The target was a YpoC-like domain-containing protein from Calidifontibacillus erzurumensis.

Target sequence: MDEKEQLMMEKQRIEEIDQFFSLWEEEKEKLAEYFRLRDYQTALEPMLKQIESFMTCLFLINNQTISSINSALEEIEKLPIKPLNSKERLSFLLERPSHYHSFIQLSELFTELQKLFKKEIAIRKTKTRLG

Starting minibinder sequence: NKLTPEQKEAIKKFLEIAKKALAKDGKDFKVKLYDLNGEEPDEDLPPSMVLAIIDKNGQEYDLSLDGDKVEASKKDENGNWVEISVEELLKVIQ

The two are predicted to dock like this:
């Protein structure tokens, strides 16, 4: 296997995954304003989109794709890279997408997932340099 | 490092209400306690919890613990969660 091809594919993977976190940072400010104004109706669609985005990102980090929200929720327990207590927290979000507490939970989940992704990248780089 | 007096009071208020509701689960309402903490609990971090209540008519209510606040909400006709007083929620579980 060509080392140059492996590095390019890893860079492309990192860039693709990083776009989910960048999109969240953009939407997070808008959502925070909607909840501050108690505009739960306007928050609903962006919250649903970002919950789906989070789940897509979560599975992509684990080299998997989602077929449906319901099947994805059950498959979370099998994922090796995931925030702690992910199934219960995501189940809560899906039942209550326009709840202010759901926005806080989603923000924490994105932060935690990004930390886990950065840890995975760091571990991978260490193994490549040593091996 | 340490919880503020406001955080301690909110935790105490939430847990007292949750205890009463859980003891009566299945009588005039159904209740579930969600533990939403993402990291291992320790005494230096406030818990993140929601007490979910469904009355006999199917009306849904939540009591949320977040930082130094205990807040109540109910699901409206459009599926949105709108704020209500804690006193209104207490009437549901009395």
């Amino acid at each position: 296997m060509d080392e140059k091809e492996q590095l390019m594919m890893e860079k492309q993977r990192i860039e693709e995954i990083d776009q989910f976190f960048s999109l969240w940072e953009e939407e997070k400010e808008k959502l925070a304003e909607y909840f501050r104004l108690r505009d739960y109706q306007t928050a609903l669609e962006p919250m649903l989109k970002q919950i789906e985005s989070f789940m897509t990102c979560l599975f992509l980090i684990n080299n998997q794709t989602i077929s449906s929200i319901n099947s994805a929720l059950e498959e979370i327990e099998k994922l090796p890279i995931k925030p702690l207590n992910s199934k219960e927290r995501l189940s809560f979000l899906l039942e209550r997408p326009s709840h202010y507490h759901s926005f806080i939970q989603l923000s924490e989940l994105f932060t935690e997932l990004q930390k886990l992704f950065k840890k995975e990248i760091a571990i991978r780089k260490t193994k490549t340099r040593l091996g | 490092n340490k919880l503020t007096p406001e955080q301690k009071e909110a935790i105490k208020k939430f847990l007292e209400i949750a205890k009463k509701a859980l003891a009566k689960d299945g009588k005039d309402f159904k209740v579930k306690l969600y533990d939403l903490n993402g990291e291992e609990p320790d005494e230096d971090l406030p818990p993140s919890m929601v007490l979910a209540i469904i009355d006999k008519n199917g009306q849904e209510y939540d009591l949320s613990l977040d930082g130094d606040k205990v807040e109540a909400s109910k699901k409206d006709e459009n599926g949105n969660w709108v704020e209500i007083s804690v006193e209104e929620l207490l009437k549901v579980i009395q």

All structures and binding changes described here are a computational model's predictions, not experimental observations.

The first design, E40T+P46A, was a far better predicted binder than the starting sequence. Neither position, in the binder's second and third strands, held a steady contact with the target before or after. The differences appeared elsewhere: binder L36 added packing against target E88 and a backbone hydrogen bond to target R89, and binder S64 came to rest against target H101. The replacements may have let the binder's sheet settle more closely, though their shares cannot be separated. This design became the baseline.

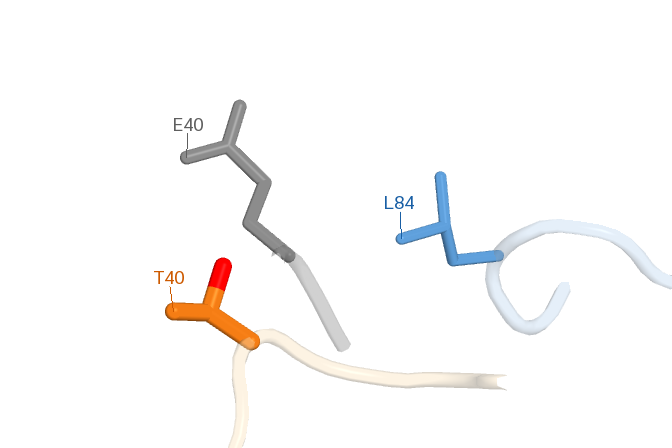
E40T near target L84, with the old side chain in gray, the new one in orange and target residues in blue. These views use one predicted model apiece and draw its polar contacts as dashes; the text follows the consensus of the predictions, so the two can differ.

W81K brought a large predicted loss. In the baseline, this tryptophan in the binder's seventh strand lay against target R96 and H99; with lysine, the model could not place the binder reliably. A broad indole ring suits the flat faces of arginine and histidine, whereas lysine offers little such surface and would put a positive charge beside R96. Tryptophan was kept.

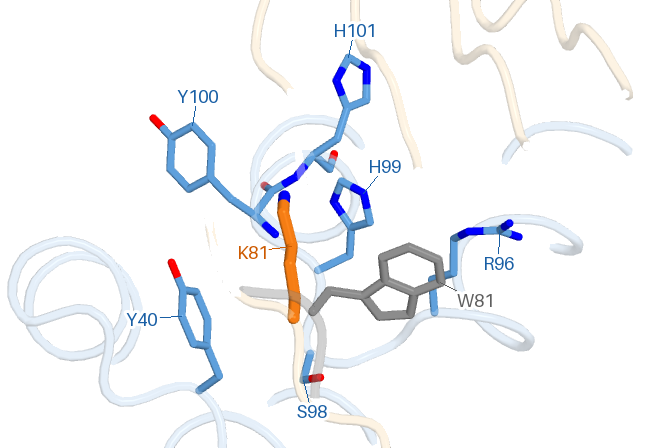
W81K laid onto the baseline pose, with target Y40, R96, S98, H99, Y100 and H101.

With L36K, predicted affinity decreased sharply. The leucine, on the loop after the binder's first strand, had nestled against target E88, R89, F92 and Q105 while its backbone hydrogen-bonded to R89 and Q105. The variant had no dependable binding arrangement. Leucine probably suits the nonpolar surface formed by F92 and the neighboring side-chain stems, where a charged amine would be costly to bury. The replacement was dropped.

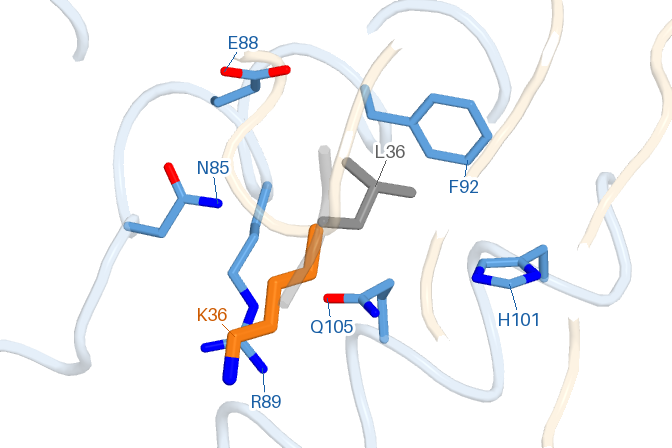
L36K laid onto the baseline pose, among target N85, E88, R89, F92, H101 and Q105.

S73G was inferior to the baseline by the score. The serine, in the binder's sixth strand, had hydrogen-bonded to target H99, and glycine made no lasting contact. Binder D62 also lost its packing against target R96, and binder V82 its packing against target Y40. Removing the hydroxyl and making the strand more flexible may have loosened this part of the interface, so serine stayed.

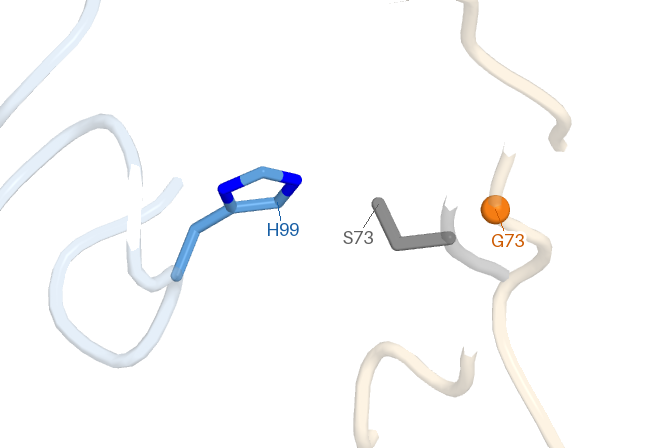
S73G beside target H99.

The W81P design was a much poorer predicted binder. As with lysine, the ring's contacts with target R96 and H99 gave way to a complex the model could not settle on. Proline can disrupt a strand, but the similar result with such different side chains suggested that losing the indole was the common cause. The baseline was unchanged.

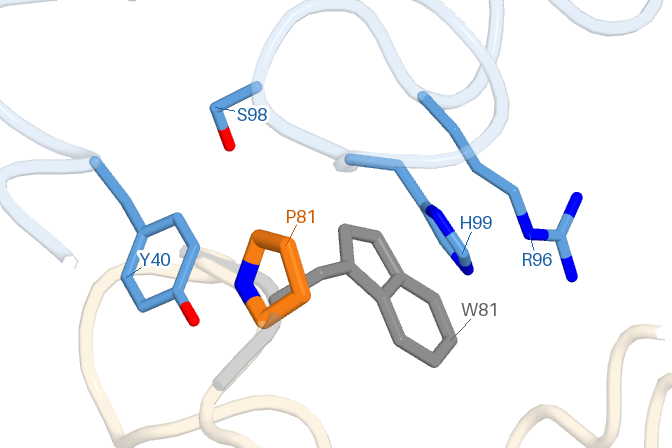
W81P laid onto the baseline pose, with target Y40, R96, S98 and H99.

E39F+N78T gave a predicted loss. Binder E39 had only grazed target L84, R89 and E112, and binder N78 had brushed target Q41; neither new residue kept a steady contact. The clearer change was nearby, where binder L36 lost its backbone hydrogen bonds to target R89 and Q105, and binder N37 lost its own to target N85. Proximity makes E39F the likelier source of that disturbance, but it was not tested alone. Neither replacement was kept.

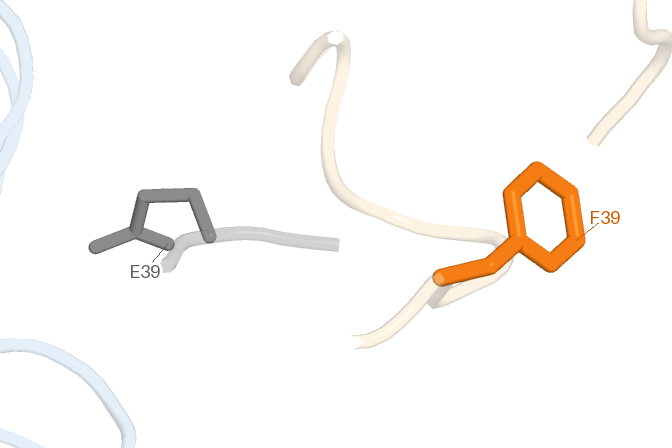
E39F, with the old binder laid onto the new pose and no target residue close enough to be drawn.

Predicted affinity decreased steeply with L36F+S48H. Besides altering the leucine beside target F92, this design removed a binder loop serine that had hydrogen-bonded to target H101 and Q105. No trustworthy complex emerged. Two larger rings may have crowded the area around Q105, which both original residues touched, although either replacement could have been responsible. Both were discarded.

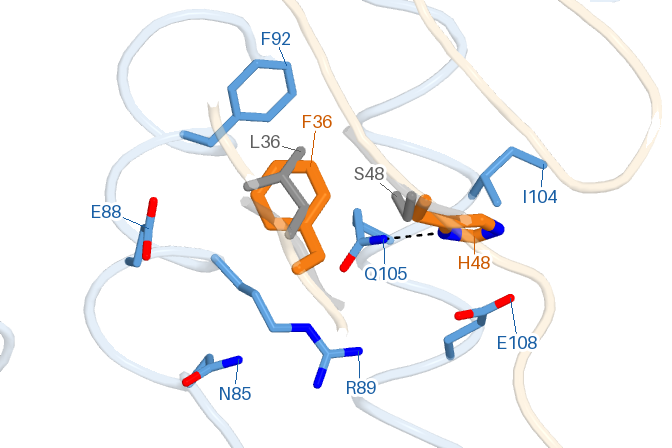
L36F+S48H, with target N85, E88, R89, F92, I104, Q105 and E108.

D62E was far inferior by the score. The aspartate, in the binder's fifth strand, had lain against target R96 and H99, forming a salt bridge with the first and a hydrogen bond with the second. Glutamate kept both polar links but lost the packing against H99, and the binder shifted. Binder D35 lost its backbone bond to target N85, binder L36 left target E88, and binder S48 no longer bonded to target H101. The extra methylene apparently preserved the local pairing at the expense of the wider fit, and aspartate was retained.

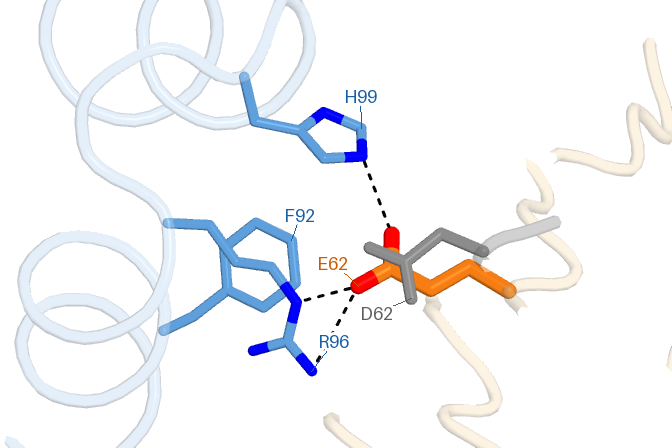
D62E with target F92, R96 and H99.

D35Y+N80D made a poorer predicted binder. Binder position 35 hydrogen-bonded to target N85 and E88 through its backbone, and tyrosine preserved this. In the seventh strand, binder N80 had rested against target Y40 and hydrogen-bonded to target Q41, whereas aspartate made only a glancing contact with Q41. The contacts pointed toward the loss of the neutral amide, which can donate hydrogen bonds as well as accept them, but did not rule out a cost from the tyrosine. The pair was not adopted.

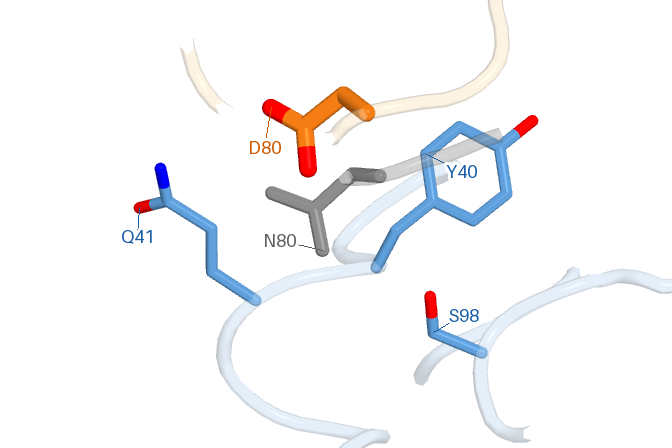
N80D with target Y40, Q41 and S98.

For L36F+E39K, the predicted loss was large. Phenylalanine still lay against target R89, F92 and Q105 and reached target H101, but it lacked the leucine's contact with target E88 and its backbone hydrogen bonds. The lysine only skimmed target N85 and E88. Binder D35 lost its backbone bonds to those same residues, and binder Y34 its hydrogen bond to target E95. An aromatic ring could thus occupy the site, but seemingly with the surrounding backbone out of position; the lysine's part was unresolved. The baseline stood.

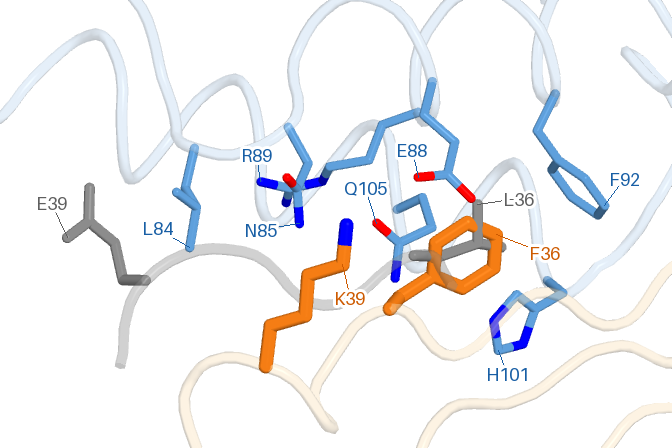
L36F+E39K with target L84, N85, E88, R89, F92, H101 and Q105.

D35R+W81D lowered predicted affinity substantially. Arginine kept the backbone bonds to target N85 and E88. Aspartate at binder position 81 only brushed target Y40, S98 and H99, and binder D62 also stopped packing against target R96 and H99. A new salt bridge from binder E60 to R96 did not compensate, and binder L36 lost touch with E88. Although the replacements came together, the result matched the earlier ones at W81, suggesting that even a charge complementary to R96 could not stand in for the ring. Neither was carried forward.

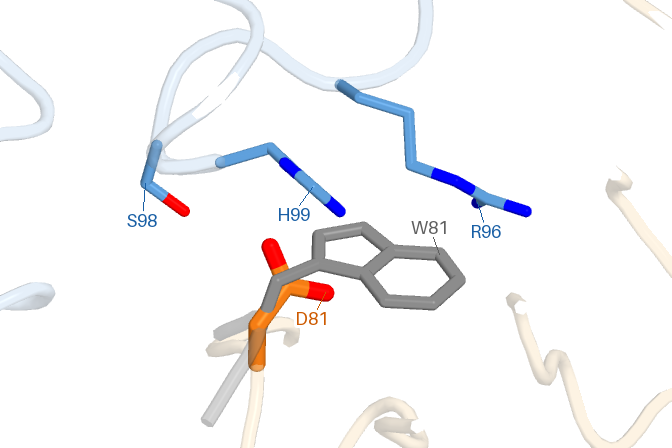
W81D with target R96, S98 and H99.

L36Y+V82P was a poorer predicted binder than the baseline. Tyrosine touched target R89, H101 and Q105, but not E88 or F92, and the backbone bonds at position 36 disappeared. Proline kept only a faint version of the valine's contact with target Y40. Binder D66 gained a hydrogen bond to H101, while binder Y34, D35 and N37 lost bonds to target E95, E88 and N85, respectively. As with phenylalanine, a ring at position 36 coincided with a frayed backbone network, though the proline may have contributed to the loss. Both were set aside.

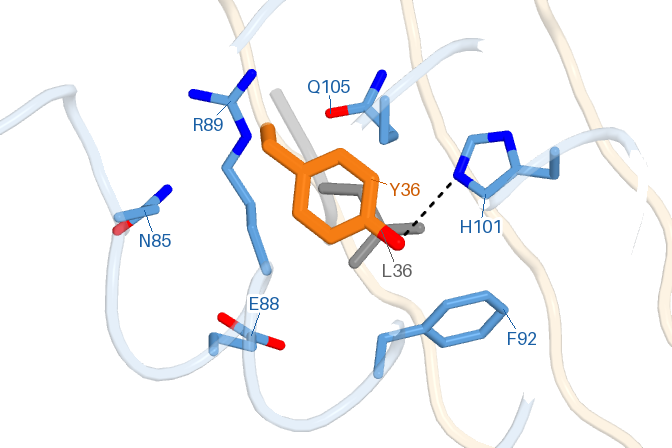
L36Y with target N85, E88, R89, F92, H101 and Q105.

D35N produced a predicted gain. The backbone bonds to target N85 and E88 were unchanged, while binder D62 and D66 lost packing against target H99 and H101, respectively, so the contacts did not explain the result. One possibility is that asparagine removed a negative charge near E88 while keeping the same shape. Tyrosine and arginine had removed that charge too, but were bulkier and came with other replacements. This design became the baseline.

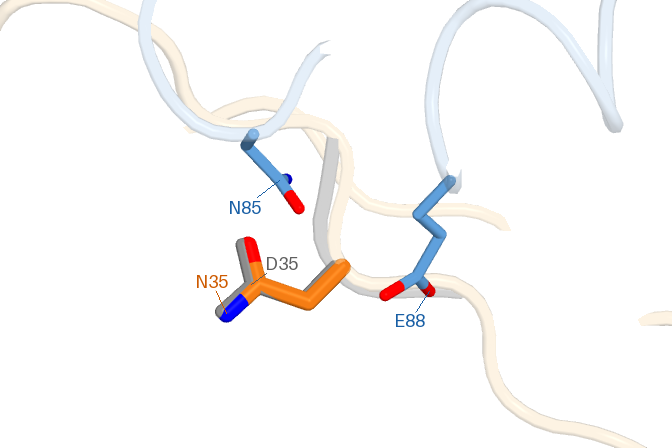
D35N with target N85 and E88.

With K32Q+N37Y, predicted affinity increased. Binder position 32 had no steady contact in either form. Tyrosine at loop position 37 kept the backbone bond to target N85 and added packing against target L84 and N85. Further along the binder, E39 and P41 formed backbone hydrogen bonds to target E112 and K115, respectively, and E43 settled against K115. Binder L36 gave up its bond to target R89 and its packing against target Q105. The ring plausibly helped by covering the nonpolar L84, though its effect was not isolated. Both replacements joined the baseline.

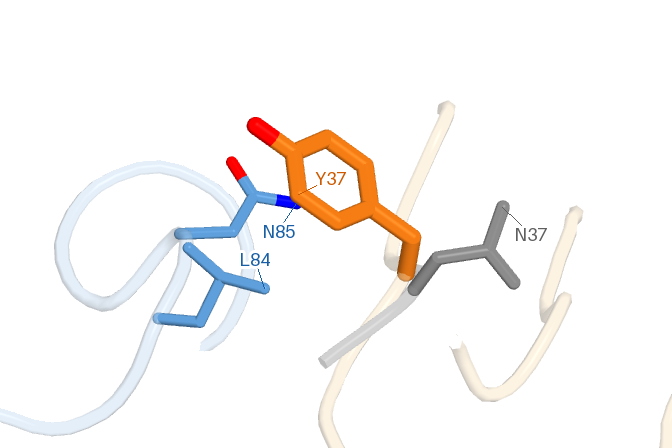
N37Y with target L84 and N85.

Y34R+L65A was superior by the score. In the binder's first strand, tyrosine had lain against target F92 and hydrogen-bonded to target E95. Arginine traded these for salt bridges with target E88 and E95, which probably outweighed its proximity to the like-charged target R96. Binder position 65 made only marginal contact with target H101 as either leucine or alanine, so any contribution from it was unclear. The pair was carried forward as the baseline.

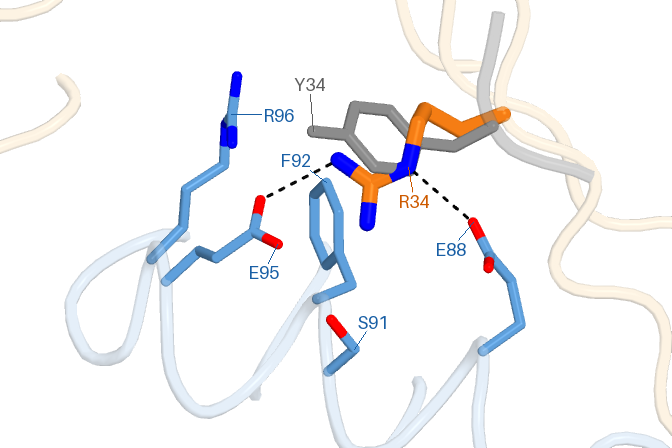
Y34R with target E88, S91, F92, E95 and R96.

The L36Q+E39R design showed a large predicted loss. Binder L36 had been lying against target E88, R89, F92 and Q105, and binder E39 had a backbone bond to target E112; the variant could not be positioned with confidence. A polar amide at position 36 probably suited the nonpolar patch poorly, as lysine had, although the arginine may also have mattered. Neither was kept.

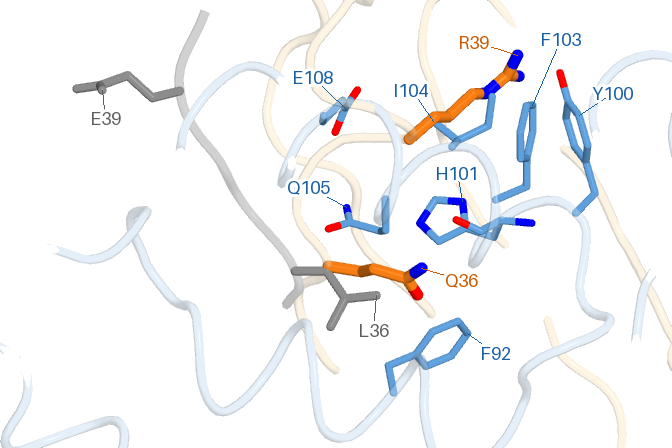
L36Q+E39R laid onto the baseline pose, with target F92, H101, I104, Q105 and E108.

S48R+V50A was a far poorer predicted binder. The serine had hydrogen-bonded to target H101 and Q105, and the valine, in the binder's fourth strand, had sat against target F92 and H101. The model found no convincing arrangement for the variant. Arginine may have been too long for the serine's space, and alanine too short to cover F92; the design could not distinguish these effects. The baseline was retained.

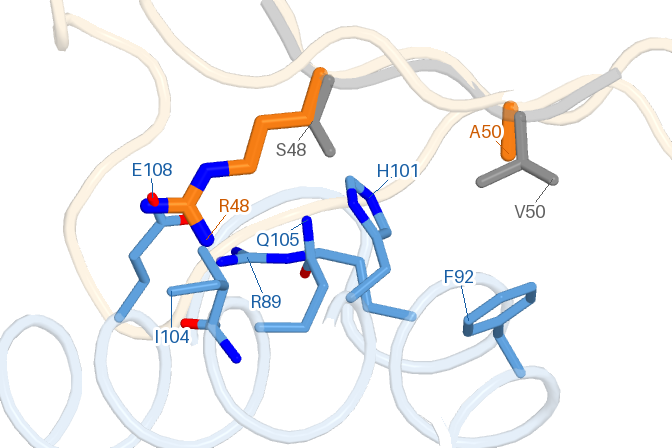
S48R+V50A laid onto the baseline pose, with target R89, F92, H101, I104, Q105 and E108.

E39D+P41I caused a marked decrease in predicted affinity. Binder E39 and P41 had bonded through their backbones to target E112 and K115, respectively, and the variant had no reliable placement. Side chains can matter even where the backbone makes the contact: proline restricts a loop's shape, and aspartate favors strands less than glutamate does. Either change might have unsettled this segment, and both were dropped.

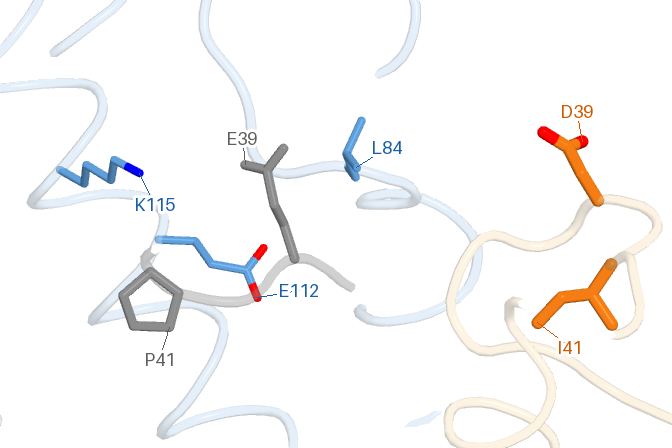
E39D+P41I laid onto the baseline pose, with target L84, E112 and K115.

The best design overall carried K32Q+Y34R+D35N+N37Y+E40T+P46A+L65A. It was a far better predicted binder than the starting sequence, with a confidently modelled interface.

Final sequence: NKLTPEQKEAIKKFLEIAKKALAKDGKDFKVQLRNLYGETPDEDLAPSMVLAIIDKNGQEYDLSADGDKVEASKKDENGNWVEISVEELLKVIQ

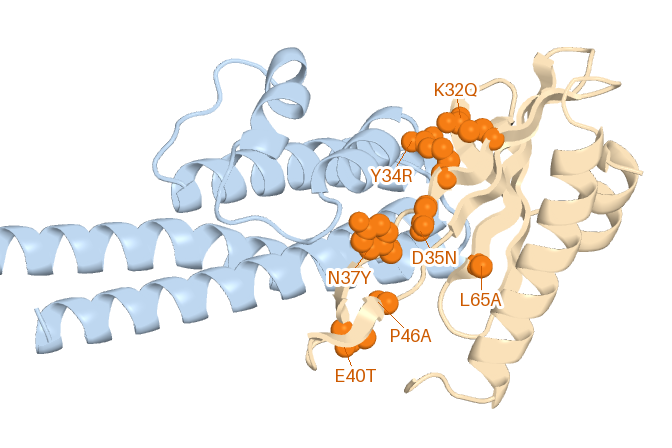
The final complex, with the target in pale blue, the binder in pale orange and the side chains that differ from the start as orange spheres.

For this target, the predictions favor a binder that covers the area around target F92 with aliphatic side chains, leucine at binder position 36 and valine at 50, while a small hydroxyl at 48 bonds to target H101 and Q105. Target R96 and H99 appear to need a broad aromatic ring at binder position 81, a short acid at 62 and a hydrogen-bonding serine at 73. Beside these, binder N80 and V82 meet target Y40, and binder E83 pairs with target R38.

Along binder positions 34 to 43, the predictions favor arginine at 34 between target E88 and E95, a neutral amide at 35, and tyrosine at 37 over target L84. This stretch should keep its backbone bonds to target N85, Q105, E112 and K115, with binder E43 pairing with target K115 and K119. Threonine at 40 and alanine at 46 are favored as a pair despite making no steady contact. The predictions argue against replacing W81, lengthening D62, removing the hydroxyl at 73 or putting a charge at 36. On the less direct evidence of paired replacements, they also disfavor aromatic or polar residues at 36, bulk at 48, an acid at 80, and changes to E39, P41, V50 or V82.